Covering a surface of small, greasy side chains mixed with exposed polar groups poses a chemical problem: a binder must bury the hydrocarbon without leaving hydrogen-bonding partners stranded. Here that surface belonged to a cyclase from a Chloroflexota bacterium, and the binder was a nanobody. All structures and binding effects below were calculated, not measured.

Target sequence: MVKVIVQHRVIDYDRWLPVFTDHESVRRRHGAIGHSISREIADRNSVVIVNEFATVDGARAFSQDPSLPAAMAAGGVDGVPHVWIADDAETRTY

Starting nanobody: QVQLQESGGGLVQAGGSLRLSCAGSGRLSDFKFTAWFRQAPGKEREFVSSIEWEGGTPVYRDSVKGRFTIARDNAANAVYLQMNSLKPEDTAVYYCAAGNDWFRLSYWGQGTQVTVSS

Structure prediction before any mutation:
């Protein structure tokens, strides 16, 4: 399993969330199987998204999808995203 | 190894216009995305506008829609940003960027200063 972890600021979380939700078909087309959204405690408009992909190739194809600039603009993404593409090394529930 | 260079910045009064140019040492048409970003003092770099070289509708941040126009010129190997009705809040260093991966645009220019006085 591959994670695509994205951190970026948005102008308004409530504007951003529906746009992110509506973009799900694009993520699934590239093999996404789930996600989580976290909001930074100290900055509620700094958003961390963890997307789970079946393959590295799917994760990379998503990052190159031509719909991303329009989705980011429509959602009010304000800065340059910070992105990590990583394999799972360990998952534990306490 | 593509190098990008911005030009056309300067000092302008509010309500005025400037046209920025981004030129590349290699073919800009080799990249899916060309975009303009800007950075004001003490702020993070923010998206302004983008264009896909192979069609697509240009994209703009909300605060510049209707005032800024991005255009590509394949013959000149350049991308332009026409900035009209400039406001003091548009004051920033403007960067051109290009790449195939939206999350990691690989090539950036050194920036051109735009200063809008009231």
């Amino acid at each position: 399993m591959v994670k695509v972890i994205v951190q970026h600021r948005v102008i308004d979380y409530d504007r951003w969330l529906p746009v992110f939700t509506d973009h799900e078909s694009v993520r699934r087309r590239h093999g996404a199987i789930g996600h989580s959204i976290s909001r930074e405690i100290a900055d509620r408009n700094s958003v961390v998204i963890v997307n789970e992909f079946a393959t590295v190739d799917g994760a990379r194809a998503f990052s190159q999808d031509p719909s991303l600039p329009a989705a980011m603009a429509a959602g009010g993404v304000d800065g340059v995203p910070h992105v990590w593409i990583a394999d799972d090394a360990e998952t534990r529930t306490y | 190894q593509v190098q990008l260079q911005e030009s056309g910045g300067g000092l302008v009064q509010a309500g005025g216009s400037l046209r920025l140019s981004c030129a590349g040492s290699g073919r800009l048409s080799d990249f899916k995305f060309t975009a303009w970003f800007r950075q004001a003092p003490g702020k993070e770099r923010e998206f302004v506008s983008s264009i896909e070289w192979e069609g697509g509708t240009p994209v703009y941040r909300d605060s510049v829609k209707g005032r800024f126009t991005i255009a590509r010129d394949n013959a000149a190997n350049a991308v332009y940003l026409q900035m009209n009705s400039l406001k003091p809040e548009d004051t920033a260093v403007y960067y051109c960027a290009a790449g195939n991966d939206w999350f990691r645009l690989s090539y950036w220019g050194q920036g051109t200063q735009v200063t809008v006085s009231s």

Numbering runs sequentially along each chain, without an antibody scheme. Initially, the nanobody's CDR3 lay against target S63, L68, M72 and V83, CDR1 and CDR2 covered the stretch from Q64 to A70, and the framework reached R15, D78 and V80. Each candidate was built from the running best and compared with it.

Computed for R104H: essentially unaltered binding to the target. The CDR3 arginine had hydrogen-bonded to the backbone of target V83, whereas histidine made no lasting contact. That bond therefore seemed dispensable in this setting, but without a gain, arginine stayed.

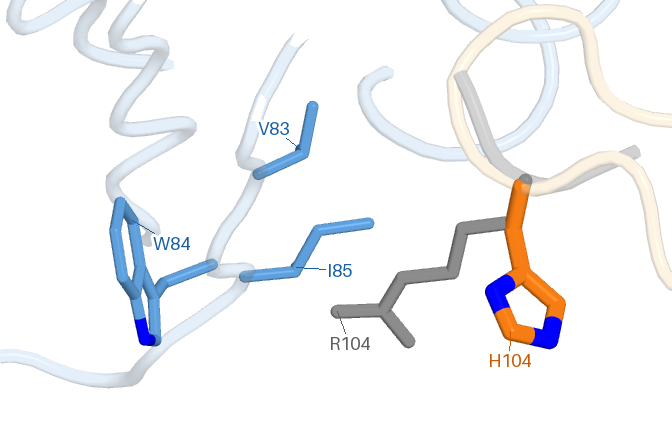
R104H near target V83, W84 and I85, with the old side chain gray, the new one orange and target residues blue. These views use one predicted model apiece and draw its polar contacts as dashes; the text follows the consensus of the predictions, so the two can differ.

Where V59Y was made, the binder's predicted affinity fell sharply. This CDR2 valine had rested against target P69 and A70, and the tyrosine variant could not be placed reliably. A large ring may have been too much for so close a fit.

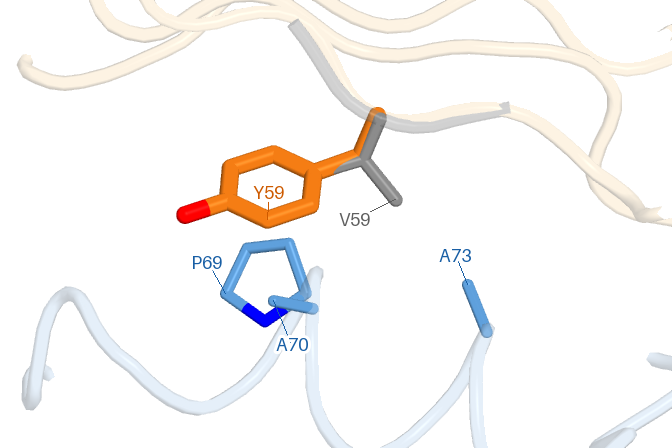
V59Y overlaid on the earlier pose beside target P69, A70 and A73.

With K32H in place, the target was predicted to be engaged less well than by the running best. The CDR1 lysine had donated a hydrogen bond to the backbone of target Q64. Histidine has less reach, a possible cause, although the variant's pose was uncertain.

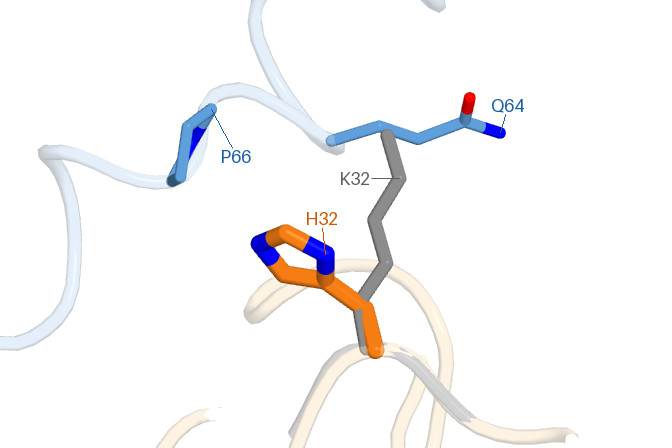
K32H overlaid on the earlier pose near target Q64 and P66.

Computed for W102F: tighter binding. This CDR3 position kept its main-chain hydrogen bond to target S63, while its side-chain contacts shifted from L68 and P69 to P69 and M72. The smaller, wholly nonpolar ring perhaps sat better between proline and methionine. This candidate became the running best.

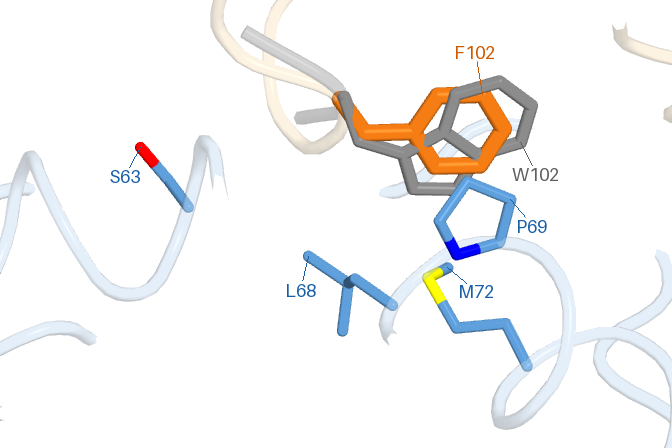
W102F among target S63, L68, P69 and M72.

Where F102Y was made, modelled affinity dropped steeply, and no dependable pose emerged. Tyrosine adds only a hydroxyl, which may have found neither room nor a partner where phenylalanine had met target P69 and M72.

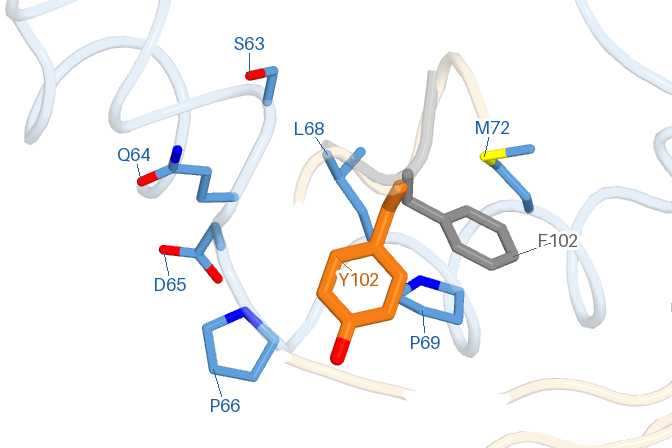
F102Y beside target S63, P66, L68, P69 and M72.

With V59K/D101S in place, predicted binding was far poorer. The pair replaced the valine against target P69 and A70 and the CDR3 aspartate that hydrogen-bonded to target S63. The resulting complex was too uncertain to read, and neither mutation could be blamed alone.

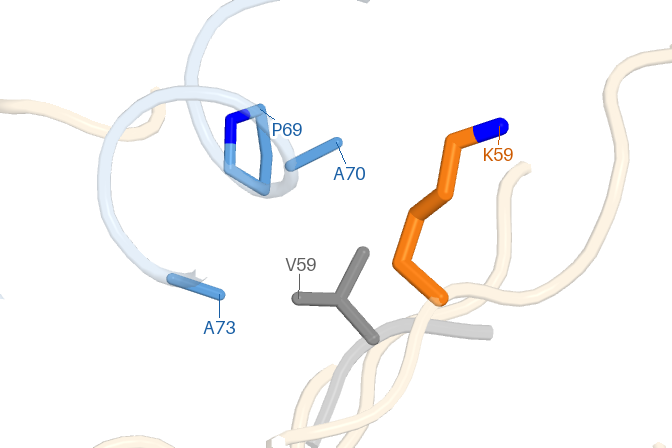
V59K near target P69, A70 and A73.

Computed for D101T: much weaker binding. Threonine touched target S63 and Q64 but lost aspartate's hydrogen bond to S63, suggesting that a carboxylate was the better partner for the serine. A main-chain bond that the running best made between framework R45 and target V80 also disappeared.

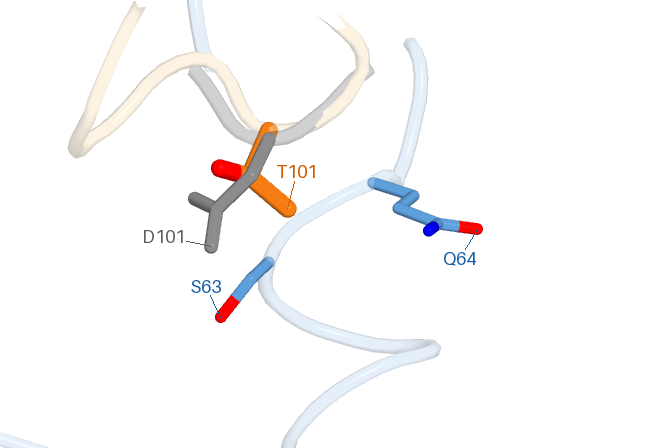
D101T beside target S63 and Q64.

Where R104I was made, expected affinity declined greatly. Isoleucine traded the hydrogen bond to target V83 for nonpolar contact with it. Since histidine had earlier lost that bond harmlessly, the trouble may instead have been a branched, greasy side chain at a position suited to polar ones.

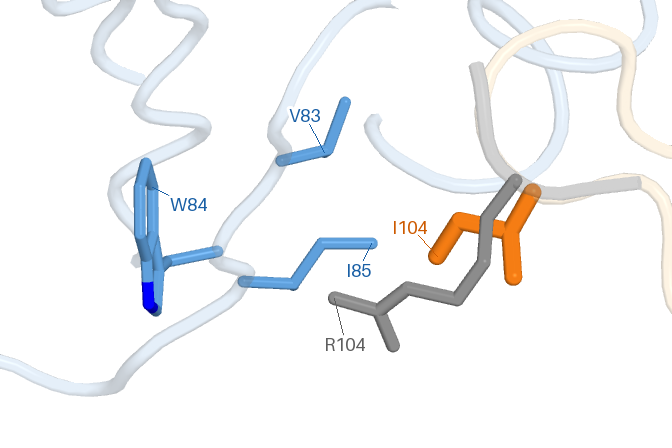
R104I near target V83, W84 and I85.

With N100L/R104M in place, the modelled target was held far less well. In CDR3, asparagine had grazed target S63 and Q64, and leucine grazed only Q64. Methionine merely brushed target V83 without hydrogen bonding, and the R45 bond to target V80 was lost. Both mutations removed polar groups, but their effects could not be separated.

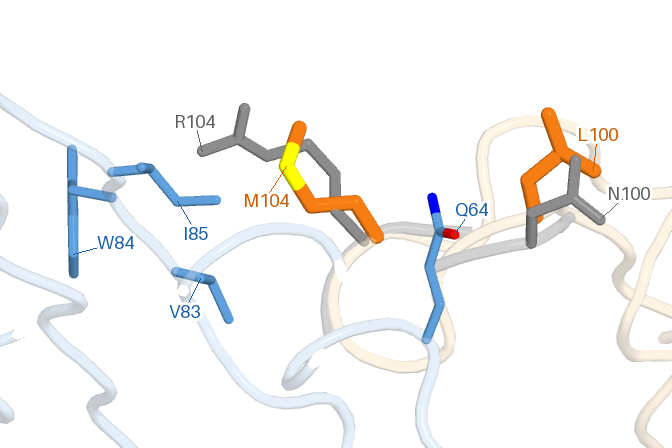
N100L/R104M with target Q64, V83, W84 and I85.

Computed for V59M: greatly weakened binding, with no trustworthy pose. Methionine is nonpolar like valine but longer, so greasiness alone seemed insufficient against target P69 and A70.

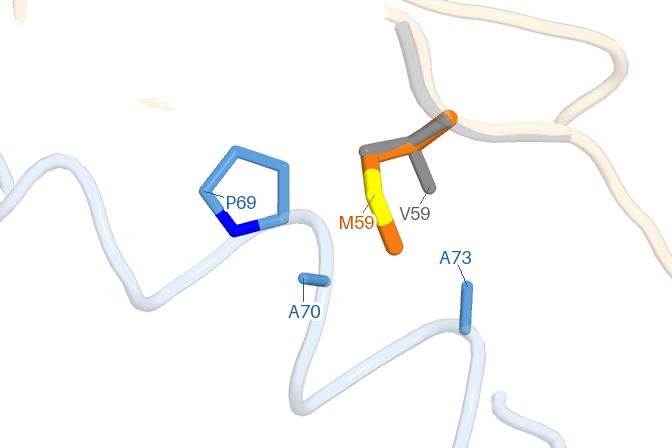
V59M overlaid on the earlier pose near target P69, A70 and A73.

Where K32Y was made, predicted affinity fell. Tyrosine still leaned on target Q64, as lysine had, but gave up the hydrogen bond to its backbone. Together with the histidine result, this suggested that a flexible amine served better than a ring.

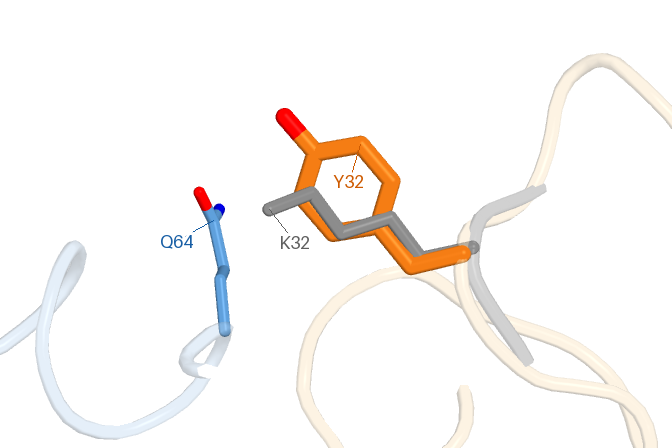
K32Y beside target Q64.

With V59W in place, the target was predicted to be engaged far worse. Tryptophan kept the contacts with target P69 and A70 and added A73, yet the R45 bond to target V80 vanished. Every replacement tried here was larger than valine, so extra bulk plausibly disturbed how the nanobody sat.

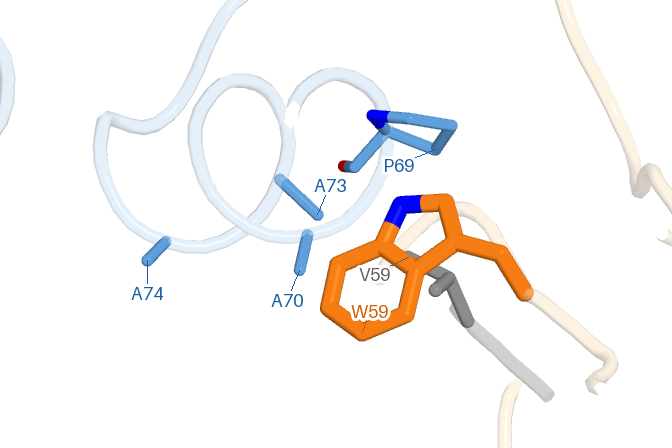
V59W against target P69, A70, A73 and A74.

Computed for F33Y/F102I: far weaker binding. F33 in CDR1 had covered target Q64, P66 and P69, while F102 had met P69 and M72. Both rings that touched P69 were thus altered at once, and with no credible pose, the cause remained unresolved.

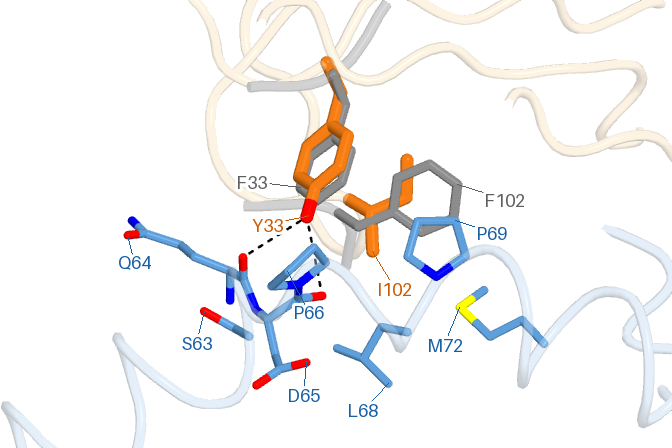
F33Y/F102I around target Q64, P66, P69 and M72.

Where N100D/F103L was made, predicted affinity climbed. Aspartate settled against target Q64, which asparagine had only skimmed. Leucine retained phenylalanine's contacts with target F62, S63, L68 and M72 but relinquished V6, P81 and V83, and the R45 bond to target V80 was lost, so that bond was evidently not essential. A smaller residue may have fitted the hydrophobic patch more comfortably, or aspartate may have seated the loop better. The pair was carried forward without either earning separate credit.

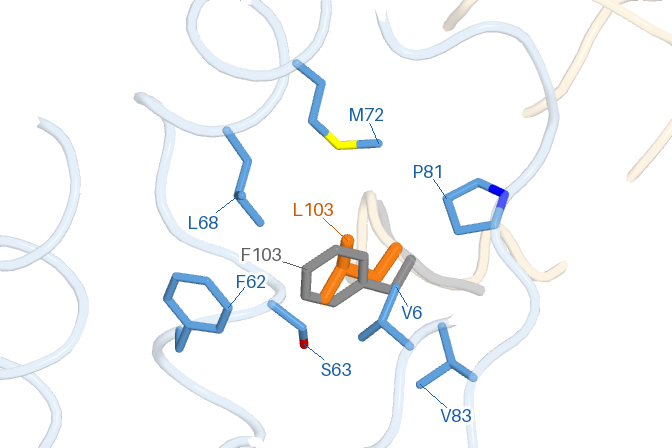
F103L among target V6, F62, S63, L68, M72, P81 and V83.

With E52L in place, the target was engaged better in the prediction. The CDR2 glutamate had hardly reached target P66, whereas leucine lay against it. A proline ring offers a carboxylate no hydrogen-bond donor, so hydrocarbon was probably the better match. This became the running best.

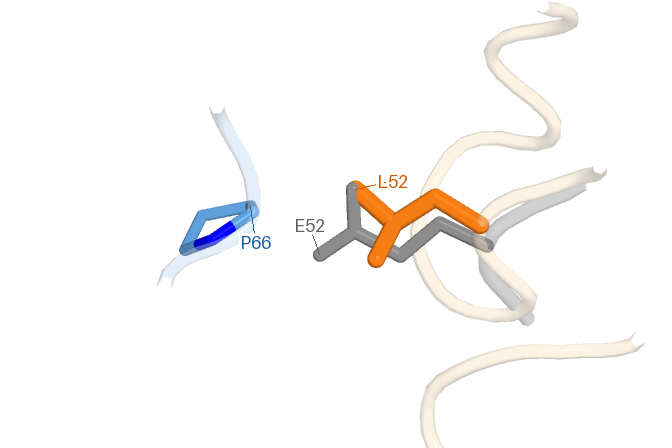
E52L beside target P66.

Computed for D101F/F102V: a large loss of binding. F101 contacted target S63 and Q64 without the aspartate's hydrogen bond. V102 touched target L68, P69 and M72 but lost the main-chain bond to S63, and binder L103 also left that serine. Unfastening the loop from S63 was a likely cause.

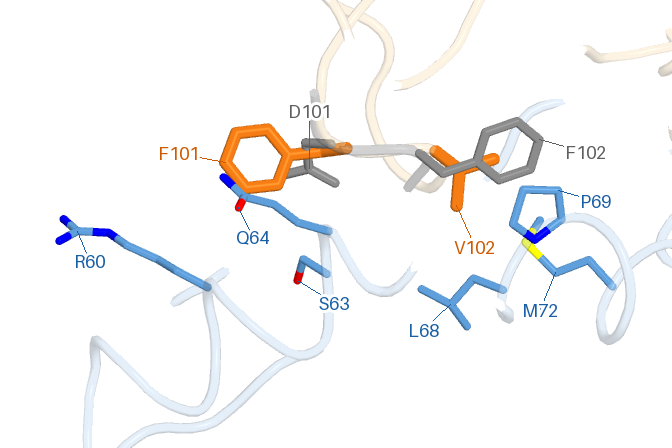
D101F/F102V near target S63, Q64, L68, P69 and M72.

Where F33Y/F102H was made, modelled affinity fell a long way. Y33 gained hydrogen bonds to the backbone of target Q64 and D65 and kept P69, but left P66. H102 retained the S63 bond and the P69 contact but left M72. The new polar bonds apparently did not repay the lost nonpolar contact, though neither mutation was tested alone.

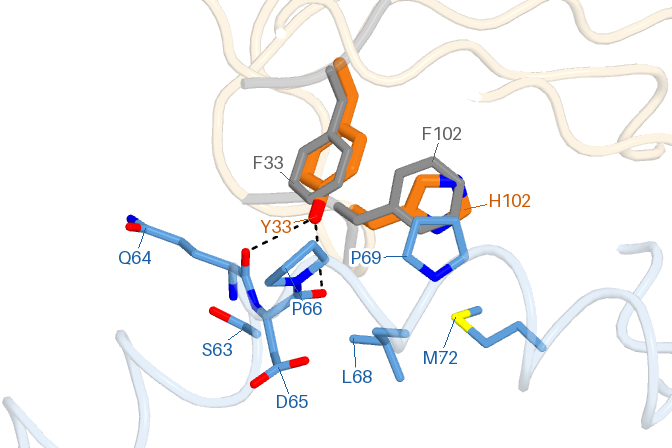
F33Y/F102H around target Q64, D65, P66, P69 and M72.

With F102W/R104P in place, predicted engagement was much worse. Tryptophan lay against target I85, abandoning S63, P69 and M72. Proline only skimmed target L68 and V83, without arginine's hydrogen bond, while binder D101 gained a bond to target Q64. Because tryptophan had occupied the original site in the starting design, proline's rigid backbone may have contributed to this rearrangement.

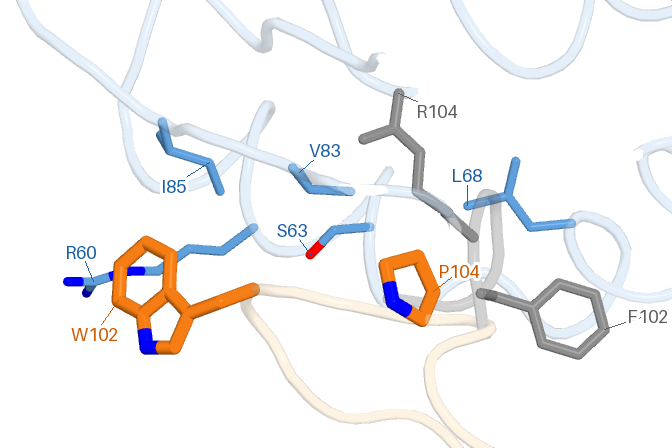
F102W/R104P near target S63, L68, V83 and I85, with the earlier binder overlaid on the new pose.

Computed for F102L: much weaker binding. Leucine preserved the bond to target S63 and the contacts with P69 and M72, and added L68, while neighboring CDR3 residues also gained contacts. These changes did not explain the loss, though a flat ring may have offered a fit that leucine could not.

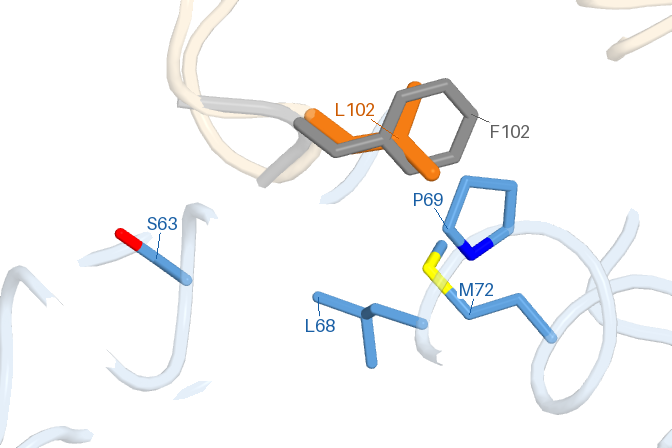
F102L among target S63, L68, P69 and M72.

The best design overall combined E52L/N100D/W102F/F103L. It was predicted to bind far better than the starting nanobody, with a confidently modelled interface.

Final nanobody: QVQLQESGGGLVQAGGSLRLSCAGSGRLSDFKFTAWFRQAPGKEREFVSSILWEGGTPVYRDSVKGRFTIARDNAANAVYLQMNSLKPEDTAVYYCAAGDDFLRLSYWGQGTQVTVSS

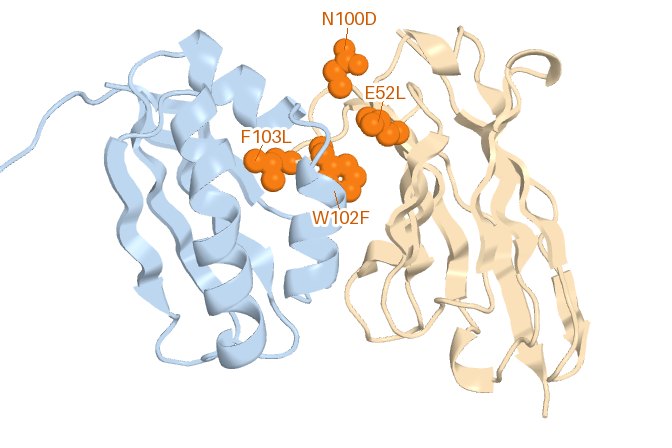
The final complex, with the target pale blue, the binder pale orange and the side chains that differ from the start as orange spheres.

Taken together, the predictions favored a closely fitted nonpolar cover held by a few polar contacts. In CDR3, they favored aspartate at 101 to hydrogen-bond with target S63, and phenylalanine at 102 against target P69 and M72, with its main chain also bonded to S63. Leucine at 103, against target F62, L68 and M72, and aspartate at 100, beside target Q64, were supported only as a pair. Position 104, near target V83, appeared to suit a polar residue such as arginine or histidine.

Elsewhere on the binder, the preferred residues were leucine at 52 for target P66, compact valine at 59 for target P69 and A70, and lysine at 32 beside target Q64. F33 remained over the target's prolines but was never varied alone. The framework contacts went untested: F37, R45 and W108 against target V80, the F47 main chain bonded to target D78, and D62 paired with target R15.

The predictions disfavored larger side chains at binder position 59, rings at 32, loss of the carboxylate at 101, departures from phenylalanine at 102 and nonpolar replacements at 104. Added contacts were no guarantee of better predicted binding, and shape and chemical match appeared to matter more.